# Mutational analysis of a minibinder against an SCP2 sterol-binding domain

The target was the SCP2 sterol-binding domain-containing protein from Achromobacter.

Target sequence: MQDDTILGTGLRALAQRWERNGYQLMSRRLEGALGREFRFECAGEPAMSVKLTASTAEISPADPAQPAYATIAMGAADWKQVFSGKWSVMTVVLGGRSNFPKHERRYIMQLSMLMQALLLLEA

Starting binder sequence: SSLAKKIKEFVREFISFIKRVFKDDDDDDDDDDRKDFYLLLPDFVTILTRKARKKERRSSRSRR

Predicted starting complex, target first:
């Protein structure tokens, strides 16, 4: 378990919330995201992969040879603000990007909404 | 309560997010994705509201 990083610490906390709440948060509209790699990038840290089932979130180092379903990338300061609940994931994603390729829009929306919902459950 | 306020803010932010991601929408194919996301929002709000009421009941019981 590589937990010393900002991503590792934050994603593990969110994965625990998914494991406790995911069956209740699971929507018919999220089924296409199950089993797919969500990728998270933070400058100065290894990229991380998260794969969801209905009841688990599996976290591992990202494999650069594999395609990701969706990627969210931010700097360390932004991740800290997001994981602490001070900034919305959605606002940071919008602020960092002016365009979304059509195939990515659905998946970025799914991921951003899910992360923000899980962060609210901590409050 | 403050969590109810945060849920309202979540709803507002998500609607804004949908509008901005799909803002260049001369493309009718995006309408189905937008509809899917608008349909997803009530499900999440229901779950978040239920969890908020559970947390408030625990806090109220410890004060009572």
């Amino acid at each position: 378990m590589q937990d010393d990083t900002i991503l590792g610490t934050g994603l593990r906390a969110l994965a625990q919330r998914w494991e406790r709440n995911g069956y209740q948060l699971m929507s018919r509209r999220l089924e296409g995201a199950l089993g797919r790699e969500f990728r998270f990038e933070c400058a100065g840290e290894p990229a991380m992969s998260v794969k969801l089932t209905a009841s688990t979130a599996e976290i591992s180092p990202a494999d650069p040879a594999q395609p990701a379903y969706a990627t969210i990338a931010m700097g360390a300061a932004d991740w800290k603000q997001v994981f602490s609940g001070k900034w919305s994931v959605m606002t940071v994603v919008l602020g960092g990007r002016s365009n979304f390729p059509k195939h990515e829009r659905r998946y970025i929306m799914q991921l951003s909404m899910l992360m923000q919902a899980l962060l609210l459950l901590e409050a | 309560s403050s969590l109810a306020k945060k849920i309202k803010e979540f709803v507002r932010e998500f609607i804004s997010f949908i509008k901005r991601v799909f803002k260049d929408d001369d493309d009718d194919d995006d309408d189905d994705d937008r509809k899917d996301f608008y349909l997803l929002l009530p499900d999440f709000v229901t779950i978040l509201t239920r969890k908020a009421r559970k947390k408030e009941r625990r806090s109220s019981r410890s004060r009572r």

All structures and binding outcomes described here were computed, and none was measured experimentally.

## Round 1

With F to W at position 44 and K to M at position 55, the binder was predicted to grip the target about as well as the starting design, which remained the reference. In the binder's second helix, W44 covered the same hydrophobic patch as phenylalanine (target L25, L30, M113, L114 and A117), so the larger ring found no new partners. M55 exchanged a hydrogen bond to the backbone of target A123 for contact with target E122.

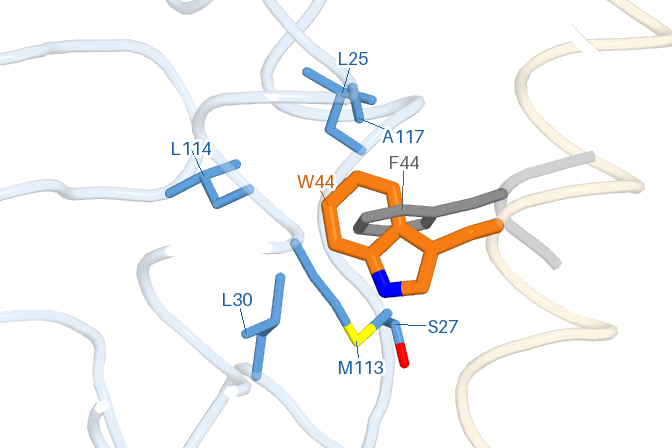
F to W at position 44 near target L25, L30, M113 and A117, with the old side chain gray, the new one orange and target residues blue. Dashes in these pictures mark polar contacts in a single prediction; the description keeps to bonds found in a majority of the models.

## Round 2

With K to Y at position 6 and R to A at position 50, the binder was expected to bind less avidly, and both mutations were discarded. K6, in the first helix, had rested against target L120, whereas R50 had no consistent partner. The variant could not be placed reliably on the target, leaving the cause unresolved.

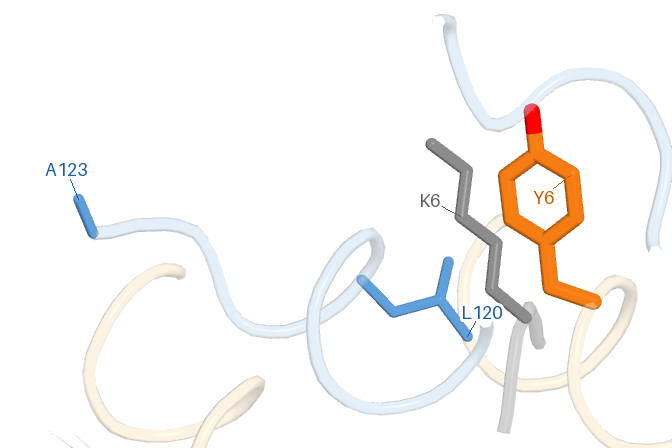
K to Y at position 6, beside target L120 and A123.

## Round 3

Under F to P at position 10 and D to K at position 24, predicted affinity went down, and the reference stood. Binder F10 had lain against target M90, M113, Q116 and L120, while D24, in the loop, only grazed target N99. No dependable complex emerged. Proline was the likelier cause, since it both removes the ring and interrupts helical hydrogen bonding.

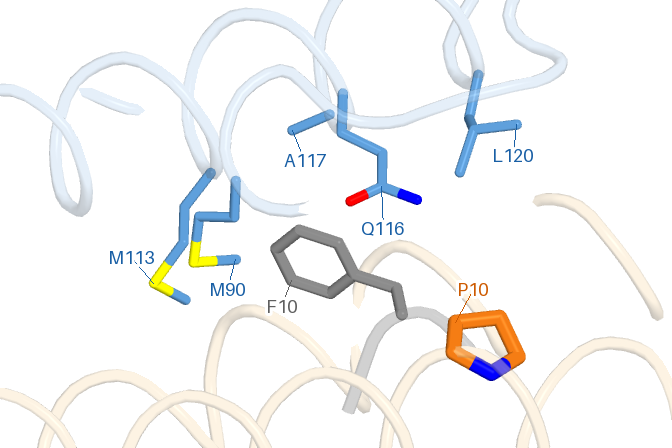
F to P at position 10, with target M90, M113, Q116 and L120.

## Round 4

With F to D at position 37 and L to A at position 40, the modelled grip weakened, and neither mutation was kept. From the second helix, F37 had contacted target R106, M109 and Q110, and L40 target R29, L30 and M113. The variant's placement was uncertain, plausibly because a charged residue and a very short one could not replace this nonpolar surface.

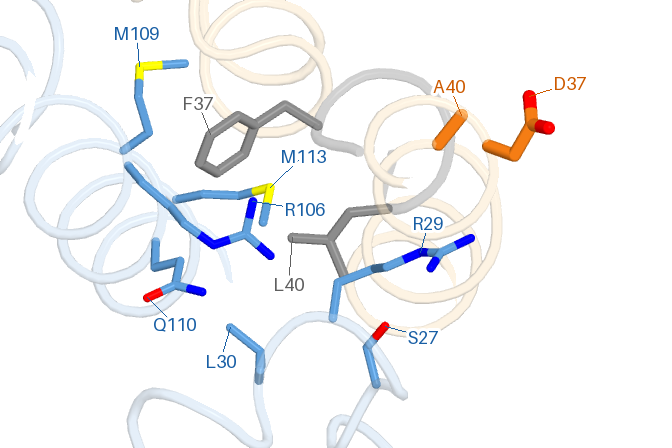
F to D at position 37 and L to A at position 40, overlaid on the earlier pose near target R29, L30, R106, M109 and M113.

## Round 5

With F to L at position 44 and I to V at position 47, the binder was predicted to bind far more avidly, and it became the reference. L44 retained only target L25 and M113, while V47 preserved the contacts with target Q24 and L25. In the first helix, binder F14 gained target S88 and S112 and binder L3 reached target L120, although binder E13 lost its hydrogen bond to target S88. Less bulk on the second helix may have let the first settle more favorably, but the two mutations were not tested separately.

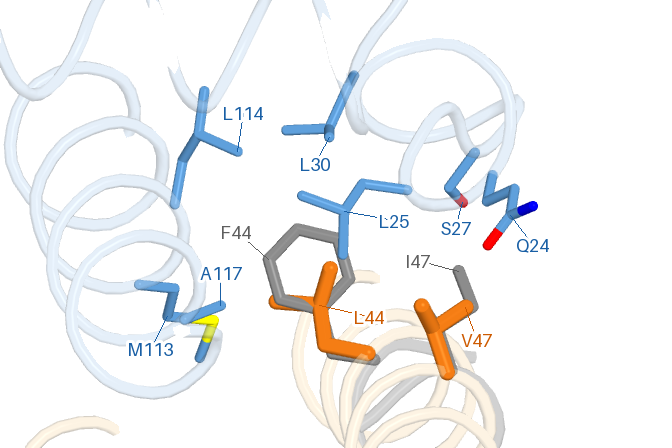
F to L at position 44 and I to V at position 47, facing target Q24, L25, L30 and M113.

## Round 6

Under F to L at position 17 and L to I at position 44, computed affinity held steady, and the reference was unchanged. In the first helix, L17 kept target M90 and M109 but gave up T91 and L94. I44 met target L25 and M113 just as leucine had. New contacts, including binder V21 with target M90, may have offset the loss of the ring.

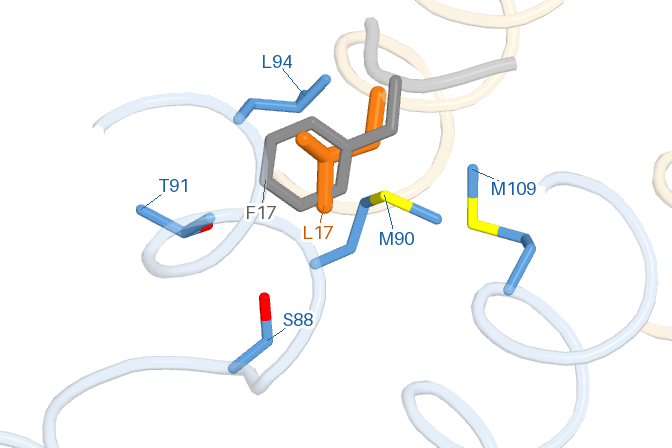
F to L at position 17, with target M90, T91, L94 and M109.

## Round 7

With L to M at position 3 and F to Y at position 22, the predicted grip was about the same, and neither mutation was adopted. M3 only brushed target L120. In the loop, F22 had lain against target R105, R106 and M109, whereas Y22 hydrogen-bonded to the backbone of R106. Neither this bond nor a new salt bridge from binder D30 to target R105 brought a net benefit.

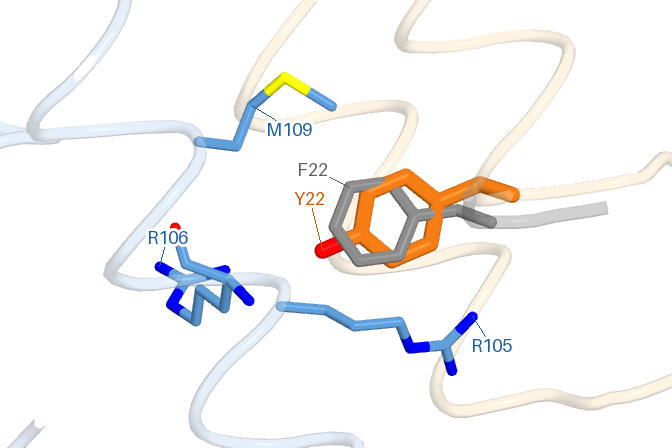
F to Y at position 22, near target R105, R106 and M109.

## Round 8

With F to V at position 37 and L to R at position 44, the binder was expected to bind far less avidly, and the reference was retained. No reliable binding arrangement was found. F37 had spanned target R106, M109, Q110 and M113, a reach that valine lacks, and arginine brought a charge to the site beside target L25 and M113. Either could have disrupted the hydrophobic center.

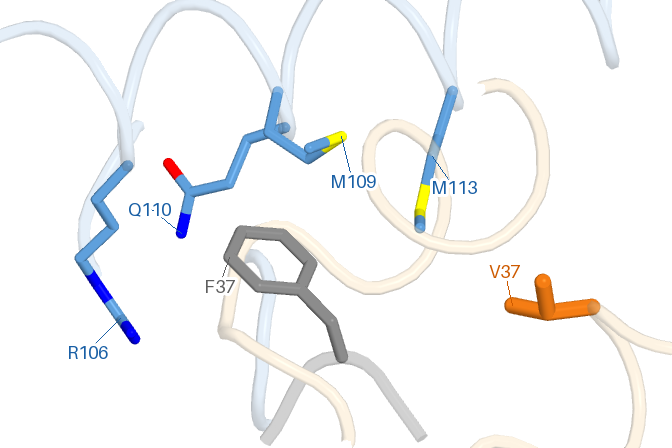
F to V at position 37, overlaid on the earlier pose with target R106, M109, Q110 and M113.

## Round 9

Under K to L at position 6 and F to Y at position 22, predicted affinity fell sharply, and the variant was set aside. L6 still contacted target L120, and Y22 lay against target R105 and M109 without R106. Binder L3 lost target L120, and binder F14 lost target S88 and S112, undoing the contacts gained in round 5. Because Y22 had been tolerated in round 7, suspicion fell on L6 or on the combination.

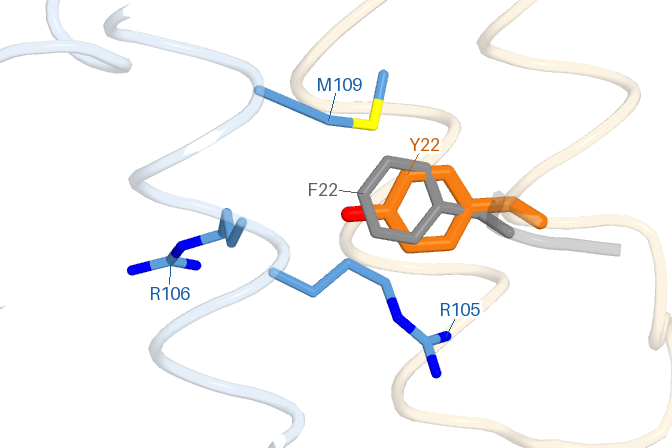
F to Y at position 22, beside target R105, R106 and M109.

## Round 10

With F to T at position 17 and D to N at position 33, the modelled grip was essentially unchanged, and the reference stood. Like leucine before it, T17 held target M90 and M109 while releasing T91 and L94. Early in the second helix, N33 replaced the salt bridge to target R106 with a hydrogen bond. Neither the ring nor the charge appeared essential.

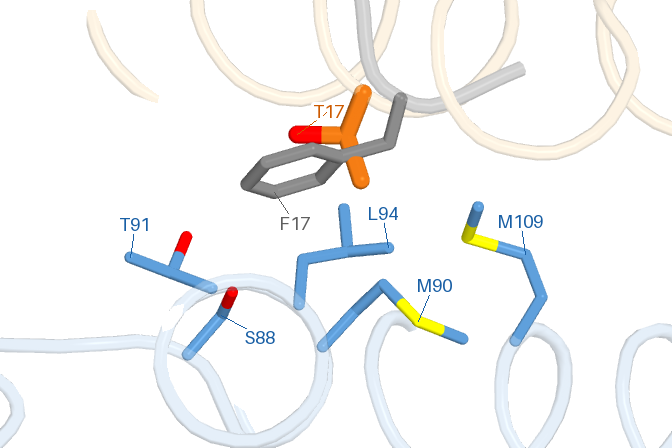
F to T at position 17, with target M90, T91, L94 and M109.

## Round 11

With E to R at position 13 and F to H at position 37, the binder was predicted to bind far less avidly, and both mutations were dropped. The complex could not be modelled with confidence. Binder E13 had no stable partner in the reference, so the more probable cause was the smaller, more polar histidine facing target M109 and M113, although the charge reversal could have contributed.

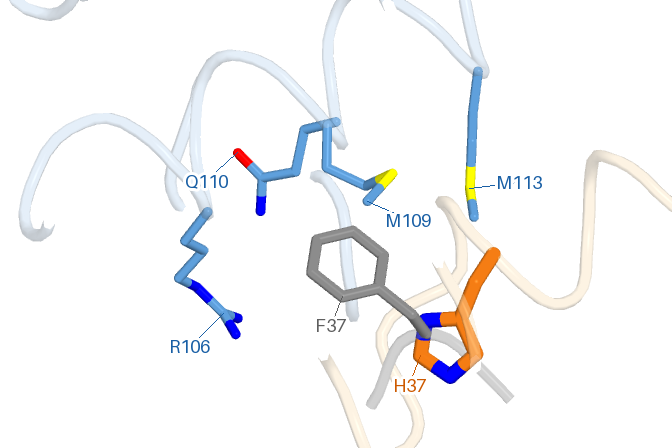
F to H at position 37, overlaid on the earlier pose with target R106, M109, Q110 and M113.

## Round 12

Under F to V at position 22 and L to E at position 48, computed affinity dropped steeply, and the reference was kept. The variant found no well-defined position on the target. Valine removed the ring lying along target R105, R106 and M109, and glutamate put a charge where the second helix had met the nonpolar target residues A117, L120 and L121. Both were plausible liabilities.

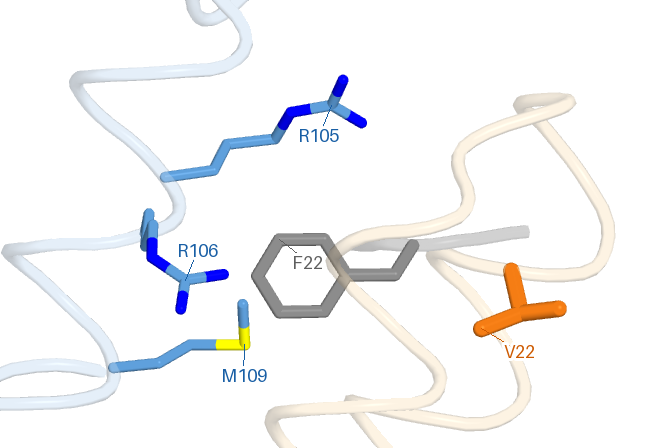
F to V at position 22, near target R105, R106 and M109.

## Round 13

With F to L at position 14 and V to A at position 21, the predicted grip was far weaker, and neither mutation was retained. F14 had reached target S88, M109, S112, M113 and Q116, and V21 had touched target L94, R105 and M109. The variant's pose was unreliable, perhaps because shrinking both side chains left too little of the first helix against the target.

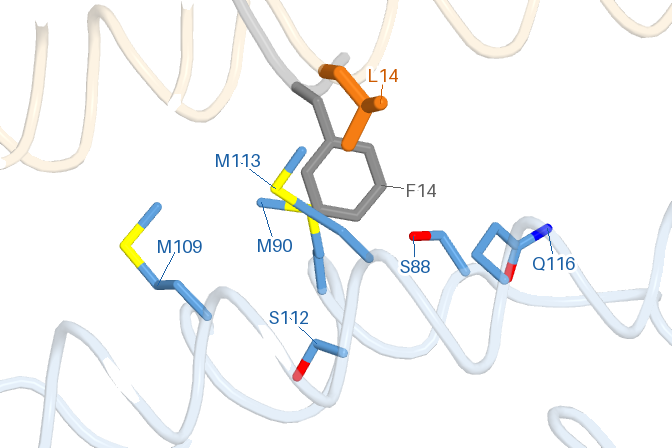
F to L at position 14, among target S88, M109, S112, M113 and Q116.

## Round 14

With D to A at position 33 and D to E at position 36, the binder was expected to bind more avidly, and it became the new reference. Both aspartates had formed salt bridges with target R106. A33 now simply rested against that arginine, and E36 only skimmed it and target Q110. The backbone of binder D29 gained a hydrogen bond to target R106, and binder I18 gained target M109. A closer fit around the arginine may have outweighed the lost charge pairs, though neither mutation could be credited alone.

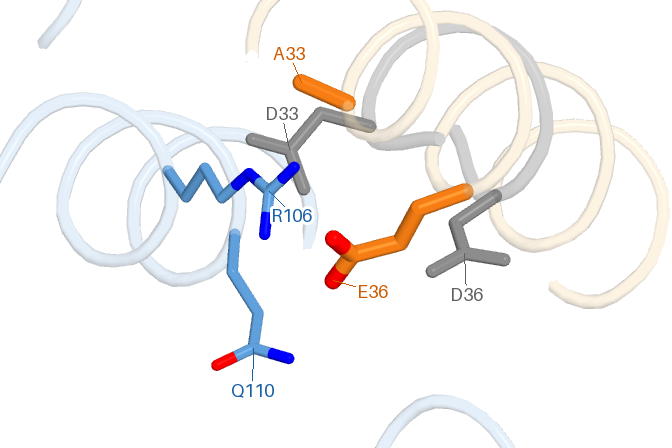
D to A at position 33 and D to E at position 36, beside target R106 and Q110.

## Round 15

Under D to W at position 30 and V to L at position 47, predicted affinity went down markedly, and the reference stood. W30 lost the aspartate's marginal contact with target R105, while L47 added target N21 and L121 to Q24 and L25. The binder shifted, however, and its F14 lost target S88, S112 and Q116. The longer leucine may have displaced it, although tryptophan could not be excluded.

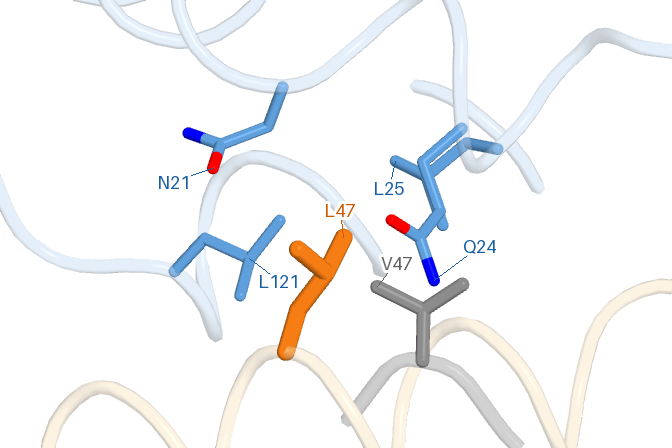
V to L at position 47, with target N21, Q24, L25 and L121.

## Round 16

With F to H at position 17 and R to E at position 20, the computed grip was about the same, and the reference was unchanged. H17 kept the ring's contacts and added hydrogen bonds to target S88 and T91, as did binder E13. E20 lay against target L94, as arginine had. The new bonds may merely have replaced bonds to water.

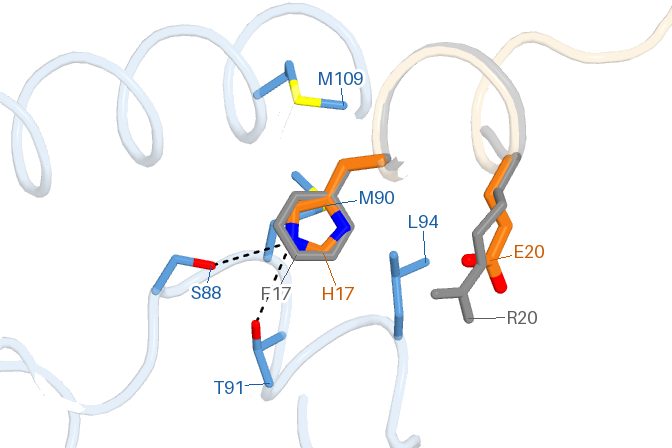
F to H at position 17 and R to E at position 20, near target S88, M90, T91 and L94.

## Round 17

With D to A at position 30 and A to L at position 33, the binder was predicted to bind far less avidly, and the variant was discarded. A30 had no lasting partner, and L33 contacted target R105 as well as R106. Binder F14 meanwhile lost target S88, M109 and S112. Crowding by leucine could have unsettled the first helix, but so could the loss of D30, which had also been replaced in round 15.

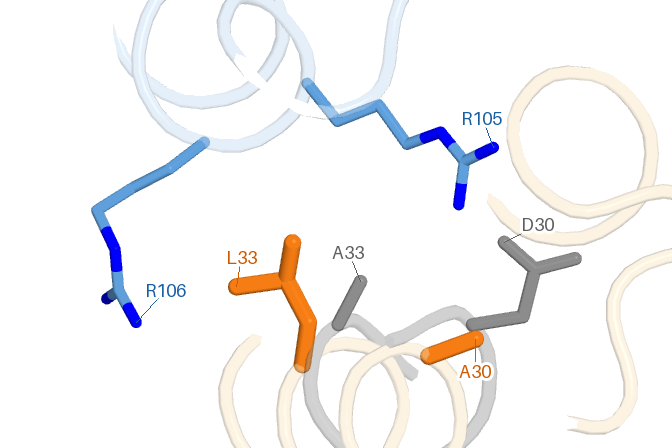
A to L at position 33 and D to A at position 30, beside target R105 and R106.

## Round 18

Under D to E at position 32 and A to E at position 33, modelled affinity fell greatly, and neither mutation was kept. E32 lost a faint contact with target R106, while E33 stayed against R106 and formed a salt bridge with target R105. Binder F14 again lost target S88 and S112, along with Q116. As with leucine, a longer side chain at position 33 may have disturbed the fit.

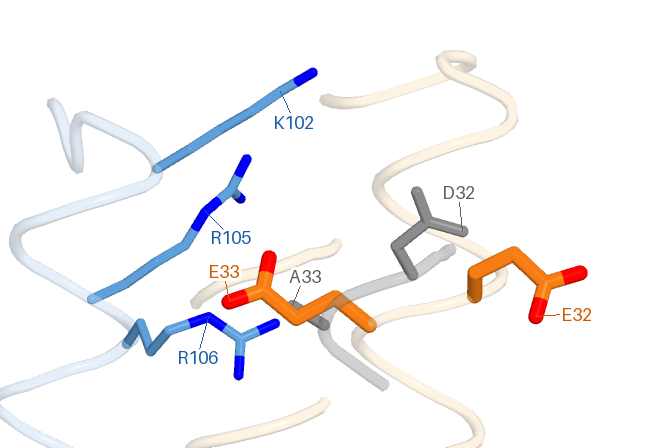
A to E at position 33 and D to E at position 32, near target K102, R105 and R106.

## The final design

The best design was the reference from round 14, which had a confidently modelled interface and was predicted to bind far better than the starting design. It carried F to L at position 44, I to V at position 47, D to A at position 33 and D to E at position 36.

Final binder sequence: SSLAKKIKEFVREFISFIKRVFKDDDDDDDDDARKEFYLLLPDLVTVLTRKARKKERRSSRSRR

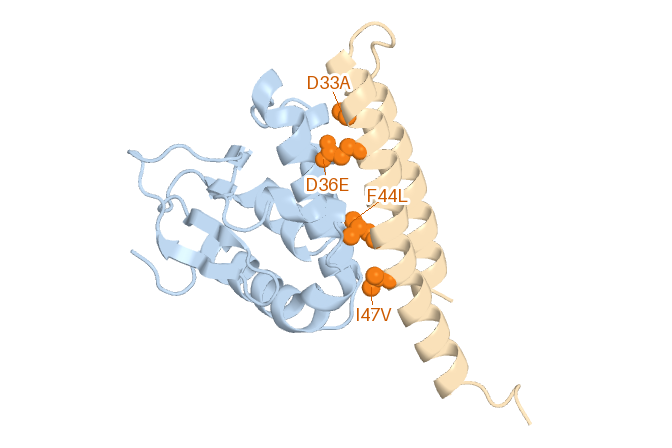
The final complex, with the target pale blue, the binder pale orange and side chains that differ from the start shown as orange spheres.

The predictions favored a largely hydrophobic interface centered on target M109 and M113, although the paired mutations make each positional preference an inference. Binder F10, F14, V21, an aromatic residue at position 22, F37, L40 and L48 appeared to carry it. Leucine or isoleucine suited position 44, with valine at 47 and a short side chain, preferably alanine, at 33 beside target R106. Position 17 was permissive, and K6 and D30 were best left alone.

The predictions disfavored proline in the first helix, smaller or charged residues at the hydrophobic anchors, and added length at positions 33 and 47. Extra salt bridges and hydrogen bonds brought no dependable gain. Above all, they favored keeping binder F14 seated against target S88 and S112, contacts that were lost in every weaker variant that still had a defined pose.